The starting design is a 76-residue minibinder, modelled with its first strand along a strand of the target and its second helix against the neighbouring surface. The target is an actinomycete SUKH-4 immunity protein from a toxin-antitoxin system.

Starting binder: GYRILVIFENGEVLVIITTDDKEEYEEIKDYVEELKGELYIEYREKENEDGTLDLEVDVYLGEVSDFVFKILKEFR

Target: MPSAAEYLAAWGPENNVPYPRKLWMEVLPAPAASYPSIDFIPLDMSEVFTAYLEGEVELYDQVEVRITDVKPYRLMLIGTVPANRDMWFVFNAESGEVMLLDIEAPTIEPVNSSLAAFVDFLYHLGIFIDWDNGTPGRAPRAVELKRQLNEIDPPAFADPESWWSAVIDQLKSGG

Structure prediction before any mutation:
């Protein structure tokens, strides 16, 4: 898990905010273990998939989402997919998971087992992007990135169609 | 500060914006009224028993992302 300074070194200045843990625990009461002891959360992940995504992914701390049709979810909106604004990254305080919500379907799927793992993945992705020297060398580096990320949060890659599996596949193909 | 609650039910979307600050409430309401010129939205006002103010906004599913992010960008 990076420090705030290490994260900003990977993603550039002003790409985080103080982690509003107390506020989130008040809005979404859940086990304290769901809310990791981190000093910051990412802000403006507009470069999350720099070769293949356009626009910004913004992290927000004031949007609660409820889906009442099948099984009620109480979620915190933390970002979106830049190329598809109907795909929302959400934090599920009850499970501690970061999930991806397609609001049109609607469908929801896991992304990371914890918020800390999600931030750690973004950190390593930022380092990967910073060291990227172009398409010929990217594939073996993406394979190594996947190995590193799989050590951090193995469930993120359990489904070959998962968000992070798709990210790694895109990086390997060179876009 | 304000909070946004987005409720999805049977293909319908309700967005509830809540604040305890009357000045903030009026600014948000004025902006939502302006958005009627480009989004197909309707709203109603509610004062809760604890004194907080709710702006309840009916939004089409296809416009909810645009609406939510416009509010967040304007009042961030």
């Amino acid at each position: 898990m990076p420090s705030a300074a290490e994260y900003l070194a990977a993603w550039g200045p002003e790409n985080n905010v103080p982690y509003p843990r107390k506020l989130w625990m008040e809005v979404l009461p859940a086990p304290a273990a769901s809310y990791p002891s981190i000093d910051f959360i990412p802000l403006d992940m507009s470069e999350v998939f720099t070769a293949y995504l356009e626009g910004e992914v913004e992290l927000y701390d004031q949007v609660e989402v409820r889906i009442t049709d099948v099984k009620p979810y109480r979620l915190m909106l933390i970002g979106t997919v830049p190329a598809n604004r109907d795909m929302w990254f959400v934090f599920n305080a009850e499970s501690g998971e970061v999930m991806l919500l397609d609001i049109e379907a609607p469908t929801i799927e896991p992304v990371n087992s914890s918020l800390a793992a999600f931030v750690d993945f973004l950190y390593h992705l930022g380092i990967f992007i910073d060291w990227d020297n172009g398409t010929p060398g990217r594939a073996p580096r993406a394979v190594e990135l996947k190995r590193q990320l799989n050590e951090i949060d193995p469930p993120a890659f359990a489904d070959p169609e998962s968000w992070w599996s798709a990210v790694i596949d895109q990086l390997k193909s060179g876009g | 500060g304000y909070r946004i609650l987005v409720i999805f039910e049977n293909g319908e979307v309700l967005v509830i914006i809540t604040t305890d600050d009357k000045e903030e409430y009026e600014e948000i309401k004025d902006y939502v009224e302006e958005l009627k010129g480009e989004l197909y939205i309707e709203y109603r006002e509610k004062e809760n028993e604890d004194g907080t103010l709710d702006l309840e906004v009916d939004v089409y599913l296809g416009e909810v992302s645009d609406f939510v992010f416009k509010i967040l960008k304007e009042f961030r």

Binder Ile4, Val6 and Phe8 make backbone hydrogen bonds along the target from Gln62 to Thr68. On the binder's helix, Ser65 bonds to the backbone of target Arg85, while Phe69 and Leu72 rest near target Tyr60. All structures and binding changes here are computed, not measured. Each step mutates the best binder so far, called the parent sequence.

Q: How do p.Leu61Asp and p.Ser65Tyr affect the predicted favourability of binding?

A: It goes down. Tyr65 lies against target Thr80, Arg85 and Trp88 but lacks serine's hydrogen bond, and binder Phe8 leaves Trp88. Asp61 loses leucine's faint contact with target Ile103 and Glu104. The bulky ring or the new charge could be responsible.

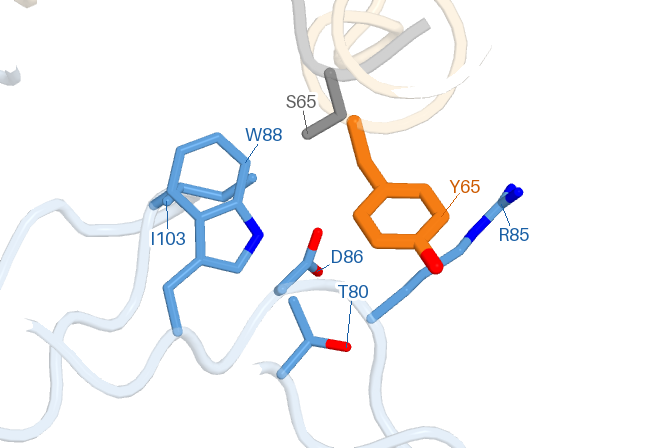
p.Ser65Tyr near target Thr80, Arg85 and Trp88, with the old side chain gray, the new one orange and target residues blue. Dashes in these pictures mark polar contacts in a single prediction; the discussion ignores those that don't recur across predictions.

Q: With p.Leu5Asn and p.Ile7Tyr, would the modelled binder hold on more firmly?

A: No, about as firmly as before, so the parent sequence stays. Asn5 gives up most of leucine's packing against target Glu64 and Arg66, while Tyr7 settles onto Arg66. Loss and gain may cancel.

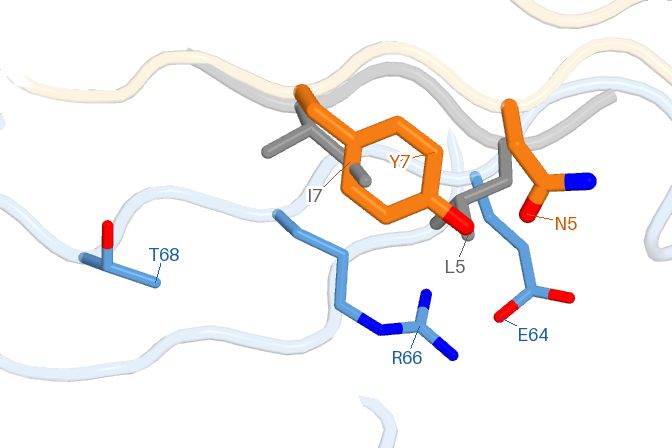
p.Leu5Asn and p.Ile7Tyr with target Glu64, Arg66 and Thr68.

Q: Do p.Arg3Trp and p.Ile4Ser reduce predicted affinity?

A: Yes, it decreases. Trp3 only grazes target Leu59, where arginine lay on target Val27. Ser4 loses isoleucine's contact with target Val63 and its backbone bonds to Gln62 and Glu64. The binder shifts and its Phe8 unpairs from target Thr68, suggesting a strand loosened at both ends.

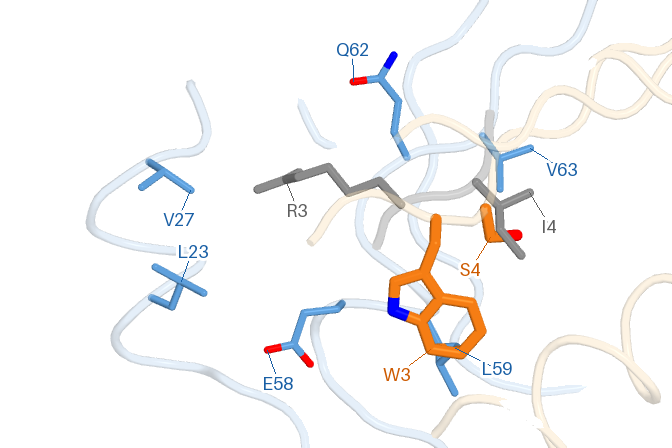
p.Arg3Trp and p.Ile4Ser with target Val27, Leu59, Gln62 and Val63.

Q: If p.Ile4Pro and p.Glu9Leu were the only differences, would predicted binding remain the same?

A: No, it would increase, and this becomes the parent sequence. Pro4, which has no backbone NH to donate, rests on target Gln62 without isoleucine's strand bonds. Glu9 was marginal, but Leu9 meets target Val65, Ile103 and Pro106 and pairs with Arg66 and Thr68. The strand apparently slides by one residue, letting leucine cover a hydrophobic patch poorly suited to glutamate.

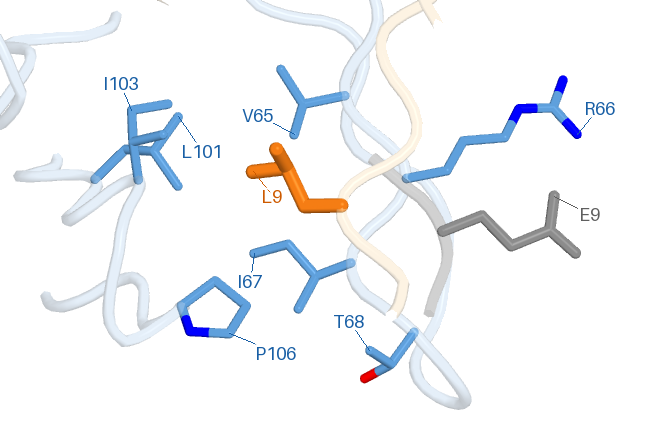
p.Glu9Leu with target Val65, Arg66, Thr68, Ile103 and Pro106.

Q: What happens to the computed favourability of binding with p.Leu9Tyr and p.Arg76His?

A: It drops sharply. The binder moves, and Tyr9 keeps none of leucine's contacts, perhaps being too large for that spot. The binder's terminal Arg76 had a salt bridge to target Asp61 and a hydrogen bond to the Glu58 backbone. Histidine, shorter and mostly neutral, merely brushes Glu58.

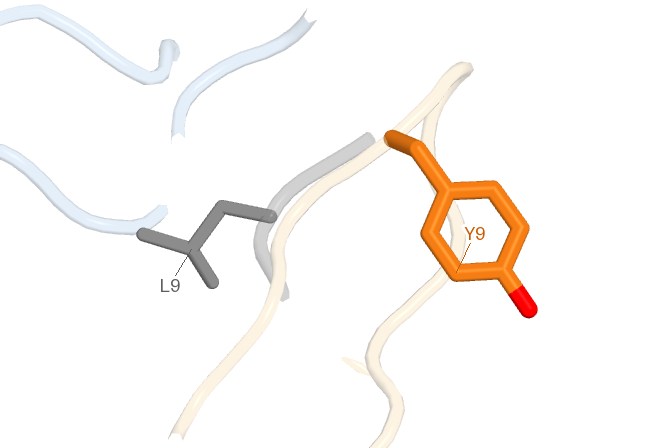
p.Leu9Tyr, with the old binder laid onto the new pose and no target residue close enough to draw.

Q: Had the binder carried p.Gly11Ala and p.Arg76Ile, would its predicted hold be firmer?

A: No, far weaker, and no reliable complex emerges. Isoleucine cannot reproduce arginine's pairing with target Asp61. Gly11 had no lasting target contact, though alanine could restrict its loop.

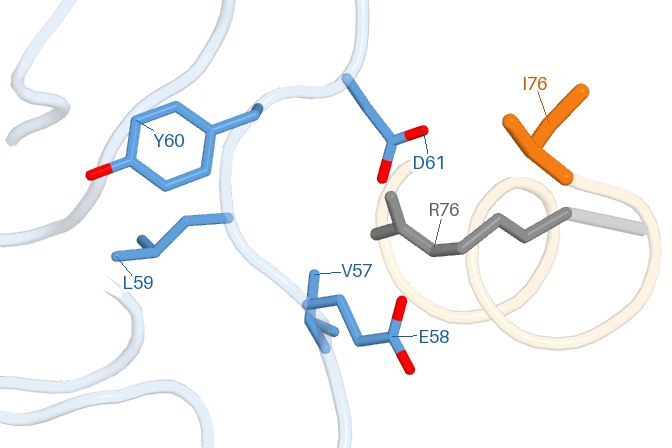
p.Arg76Ile laid onto the parent's pose, near target Glu58 and Asp61.

Q: Do p.Phe8Tyr and p.Asn10Val lower the expected affinity?

A: Yes, greatly, and the binder's placement becomes uncertain. In the parent sequence, Phe8 lies on target Arg66 and Asn10 on target Thr68. Those contacts do not explain so large a loss, although branched valine may suit the loop less well than asparagine.

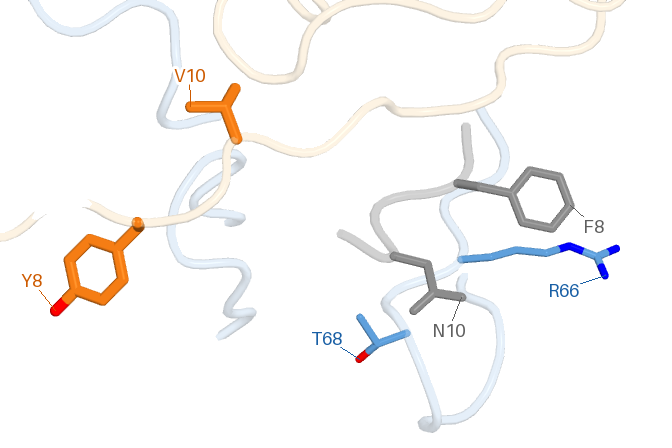
p.Phe8Tyr and p.Asn10Val laid onto the parent's pose, near target Arg66 and Thr68.

Q: Would modelled binding stay the same with just p.Pro4Lys and p.Arg76Tyr?

A: No, it would fall steeply. Lys4 only skims target Gln62 and Glu64, and binder Leu9 loses its backbone bond to target Thr68. Tyr76 touches target Asp61 but forms no salt bridge, hinting that contact cannot replace charge here.

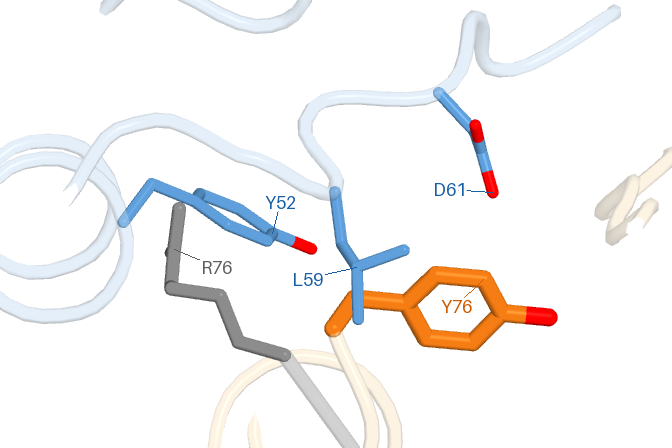
p.Arg76Tyr near target Tyr52, Leu59 and Asp61, with the old binder laid onto the new pose.

Q: How does the predicted favourability of binding respond to p.Ser65Gln and p.Arg76Glu?

A: It goes far down, leaving no dependable pose. Ser65 was hydrogen-bonded to target Arg85, Asp86 and Trp88, an arrangement that glutamine may be too long for. Glu76 would bring a negative charge toward target Asp61, inviting repulsion.

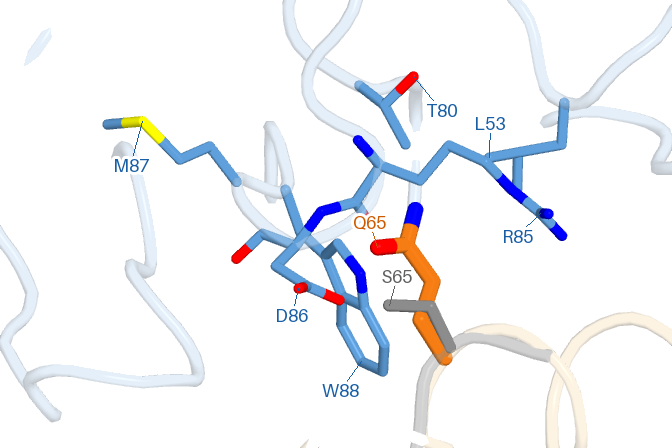
p.Ser65Gln laid onto the parent's pose, near target Arg85, Asp86 and Trp88.

Q: Would p.Ile7Met and p.Asn10Gln give a firmer modelled grip?

A: No, a much weaker one, with no convincing placement. Ile7 sat on target Val63, Val65 and Trp88 while pairing with Glu64 and Arg66, and flexible methionine may support that strand less well. Gln10 lengthens a side chain that rested on target Thr68.

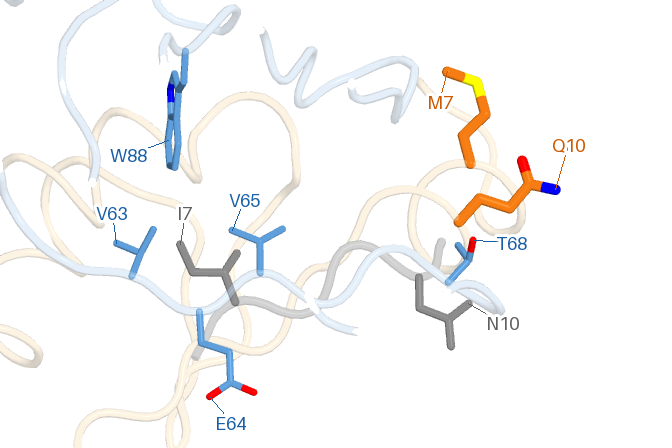
p.Ile7Met and p.Asn10Gln laid onto the parent's pose, near target Val63, Val65, Thr68 and Trp88.

Q: Is predicted affinity reduced by p.Pro4Leu and p.Gly11Leu?

A: Yes, severely. The strand slips back toward its starting alignment: Leu4 pairs with target Gln62 and Glu64 and takes over Val63 from binder Ile7. Leu11, like glycine, finds no lasting partner. The contacts leave the loss unexplained, though the loop may need glycine's flexibility.

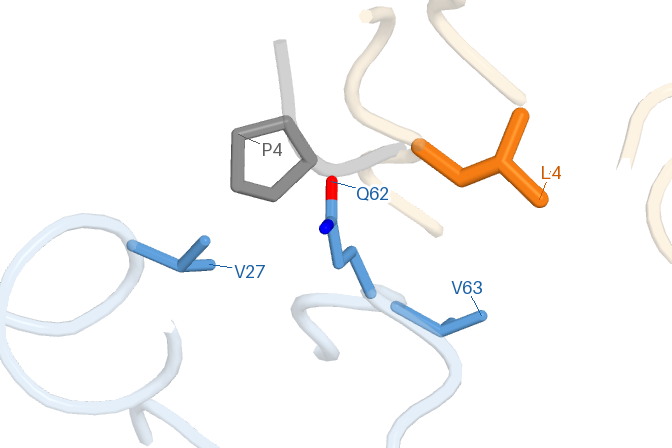
p.Pro4Leu with target Val27, Gln62 and Val63.

Q: If only p.Val68Met and p.Leu72Phe were introduced, would computed binding be unchanged?

A: No, it would increase, and both mutations are carried forward. Met68 keeps valine's contact with target Trp88, while Phe72 keeps leucine's with target Asp61 and also reaches Leu77. The larger hydrophobic side chains plausibly fill the space beneath the helix better. The strand moves too, with binder Pro4 now accepting a backbone bond from target Glu64.

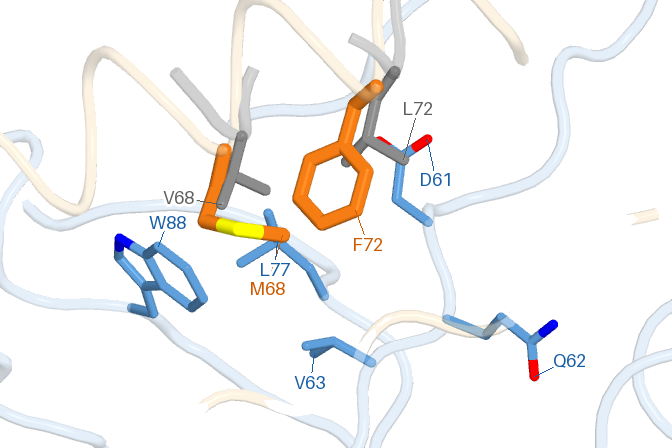
p.Val68Met and p.Leu72Phe with target Asp61, Leu77 and Trp88.

Q: What do p.Phe72Lys and p.Arg76Ser do to the modelled favourability of binding?

A: It plunges, and no trustworthy pose remains. Lys72 would put a charge where the ring met hydrophobic target Leu77, and Ser76 cannot form the salt bridge to target Asp61. Either could unseat the helix.

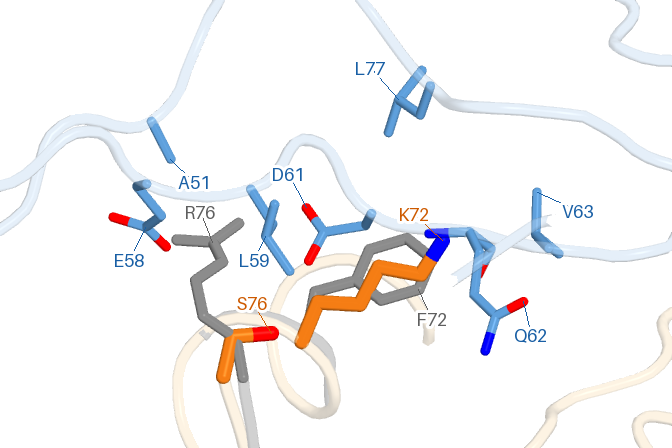
p.Phe72Lys and p.Arg76Ser laid onto the parent's pose, near target Glu58, Asp61 and Leu77.

Q: Given p.Arg3Tyr and p.Val6Leu, would the binder be expected to hold more firmly?

A: No, less firmly. Tyr3 lies against target Gln62, which arginine hardly reached. Leu6 retains valine's backbone bonds to target Glu64 and Arg66 and adds contact with Val63, Val65 and Trp88. These gains do not account for the decline; leucine's weaker preference for strands is one possibility.

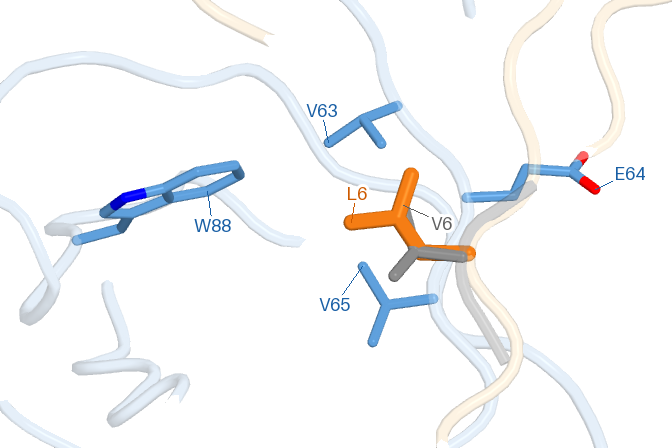
p.Val6Leu with target Val63, Glu64, Val65 and Trp88.

Q: Do p.Leu5Val and p.Ser65Thr reduce computed affinity?

A: No, it increases, giving a new parent sequence. Val5, well suited to strands, touches target Glu64 and Arg66, where leucine touched Glu64 and Pro72. Thr65 loses the bond to the backbone of target Arg85 but keeps those to Asp86 and Trp88, and now nestles against Arg85 and Trp88. Its extra methyl probably adds packing without sacrificing the hydroxyl, though either mutation could drive the gain.

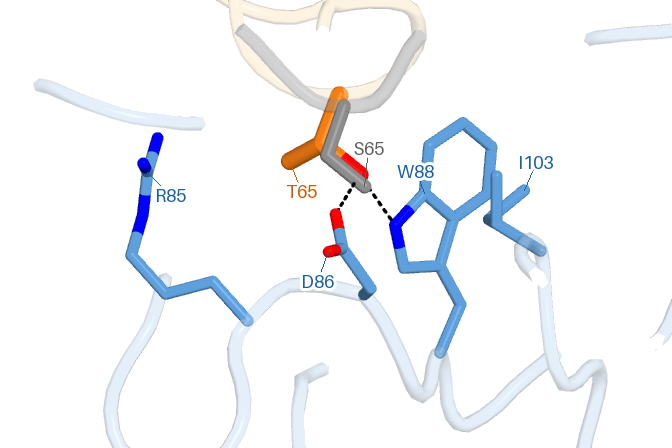
p.Ser65Thr with target Arg85, Asp86 and Trp88.

Q: With p.Ile7Ala and p.Arg76Ile as the sole changes, would predicted binding hold steady?

A: No, it would decrease greatly. Ala7 scarcely reaches target Arg66, where isoleucine rested. Ile76 lies on target Glu58, without the salt bridge to Asp61, and binder Phe69 loses target Trp88. Both strand and helix seem less well supported.

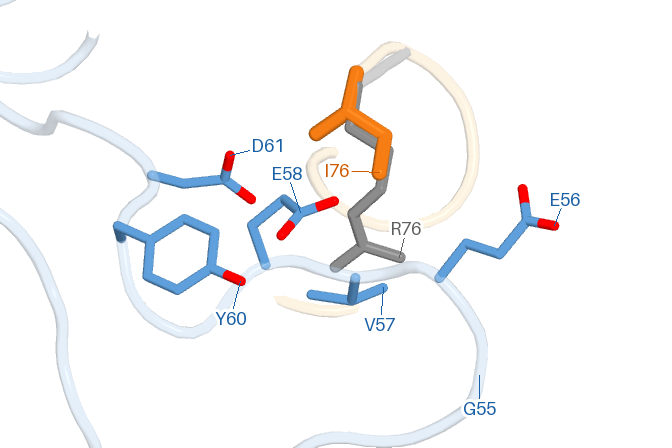
p.Arg76Ile with target Val57, Glu58 and Asp61.

The best design overall carries p.Ile4Pro, p.Leu5Val, p.Glu9Leu, p.Ser65Thr, p.Val68Met and p.Leu72Phe. It is predicted to bind far better than the start, with a confidently modelled interface.

Final binder: GYRPVVIFLNGEVLVIITTDDKEEYEEIKDYVEELKGELYIEYREKENEDGTLDLEVDVYLGEVTDFMFKIFKEFR

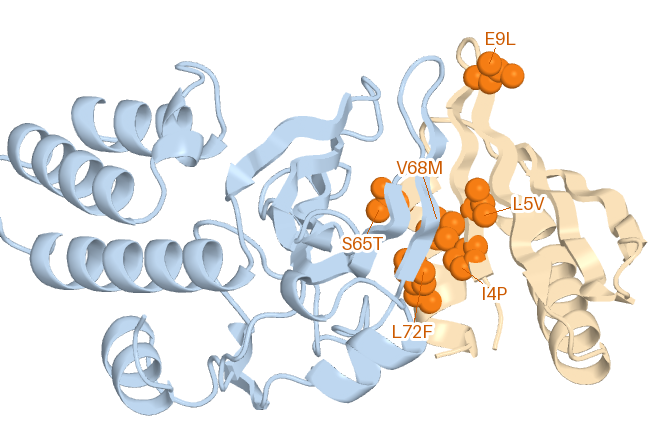
The final complex, with the target pale blue, the binder pale orange and side chains that differ from the start as orange spheres.

The predictions favour a binder strand paired with the target from Glu64 to Thr68, with Pro4, branched residues at 5 to 7, and a hydrophobic side chain over target Val65, Ile103 and Pro106. In the final pose that side chain is Phe8, with Leu9 on target Thr68. On the binder's helix, they favour a small hydroxyl-bearing residue at 65 beside target Asp86 and Trp88, and sizeable hydrophobic residues at 68, 69 and 72 across target Trp88 and Leu77. Opposite charges complete the interface, with binder Asp66 against target Arg85 and binder Arg76 against target Asp61.

Every variant lacking Arg76 is predicted to bind far worse, so it is the clearest residue to keep. The predictions also argue against long or bulky side chains at binder position 65, a charge at 72, and replacing Asn10 or Gly11. Because mutations always come in pairs here, each of these preferences remains an inference.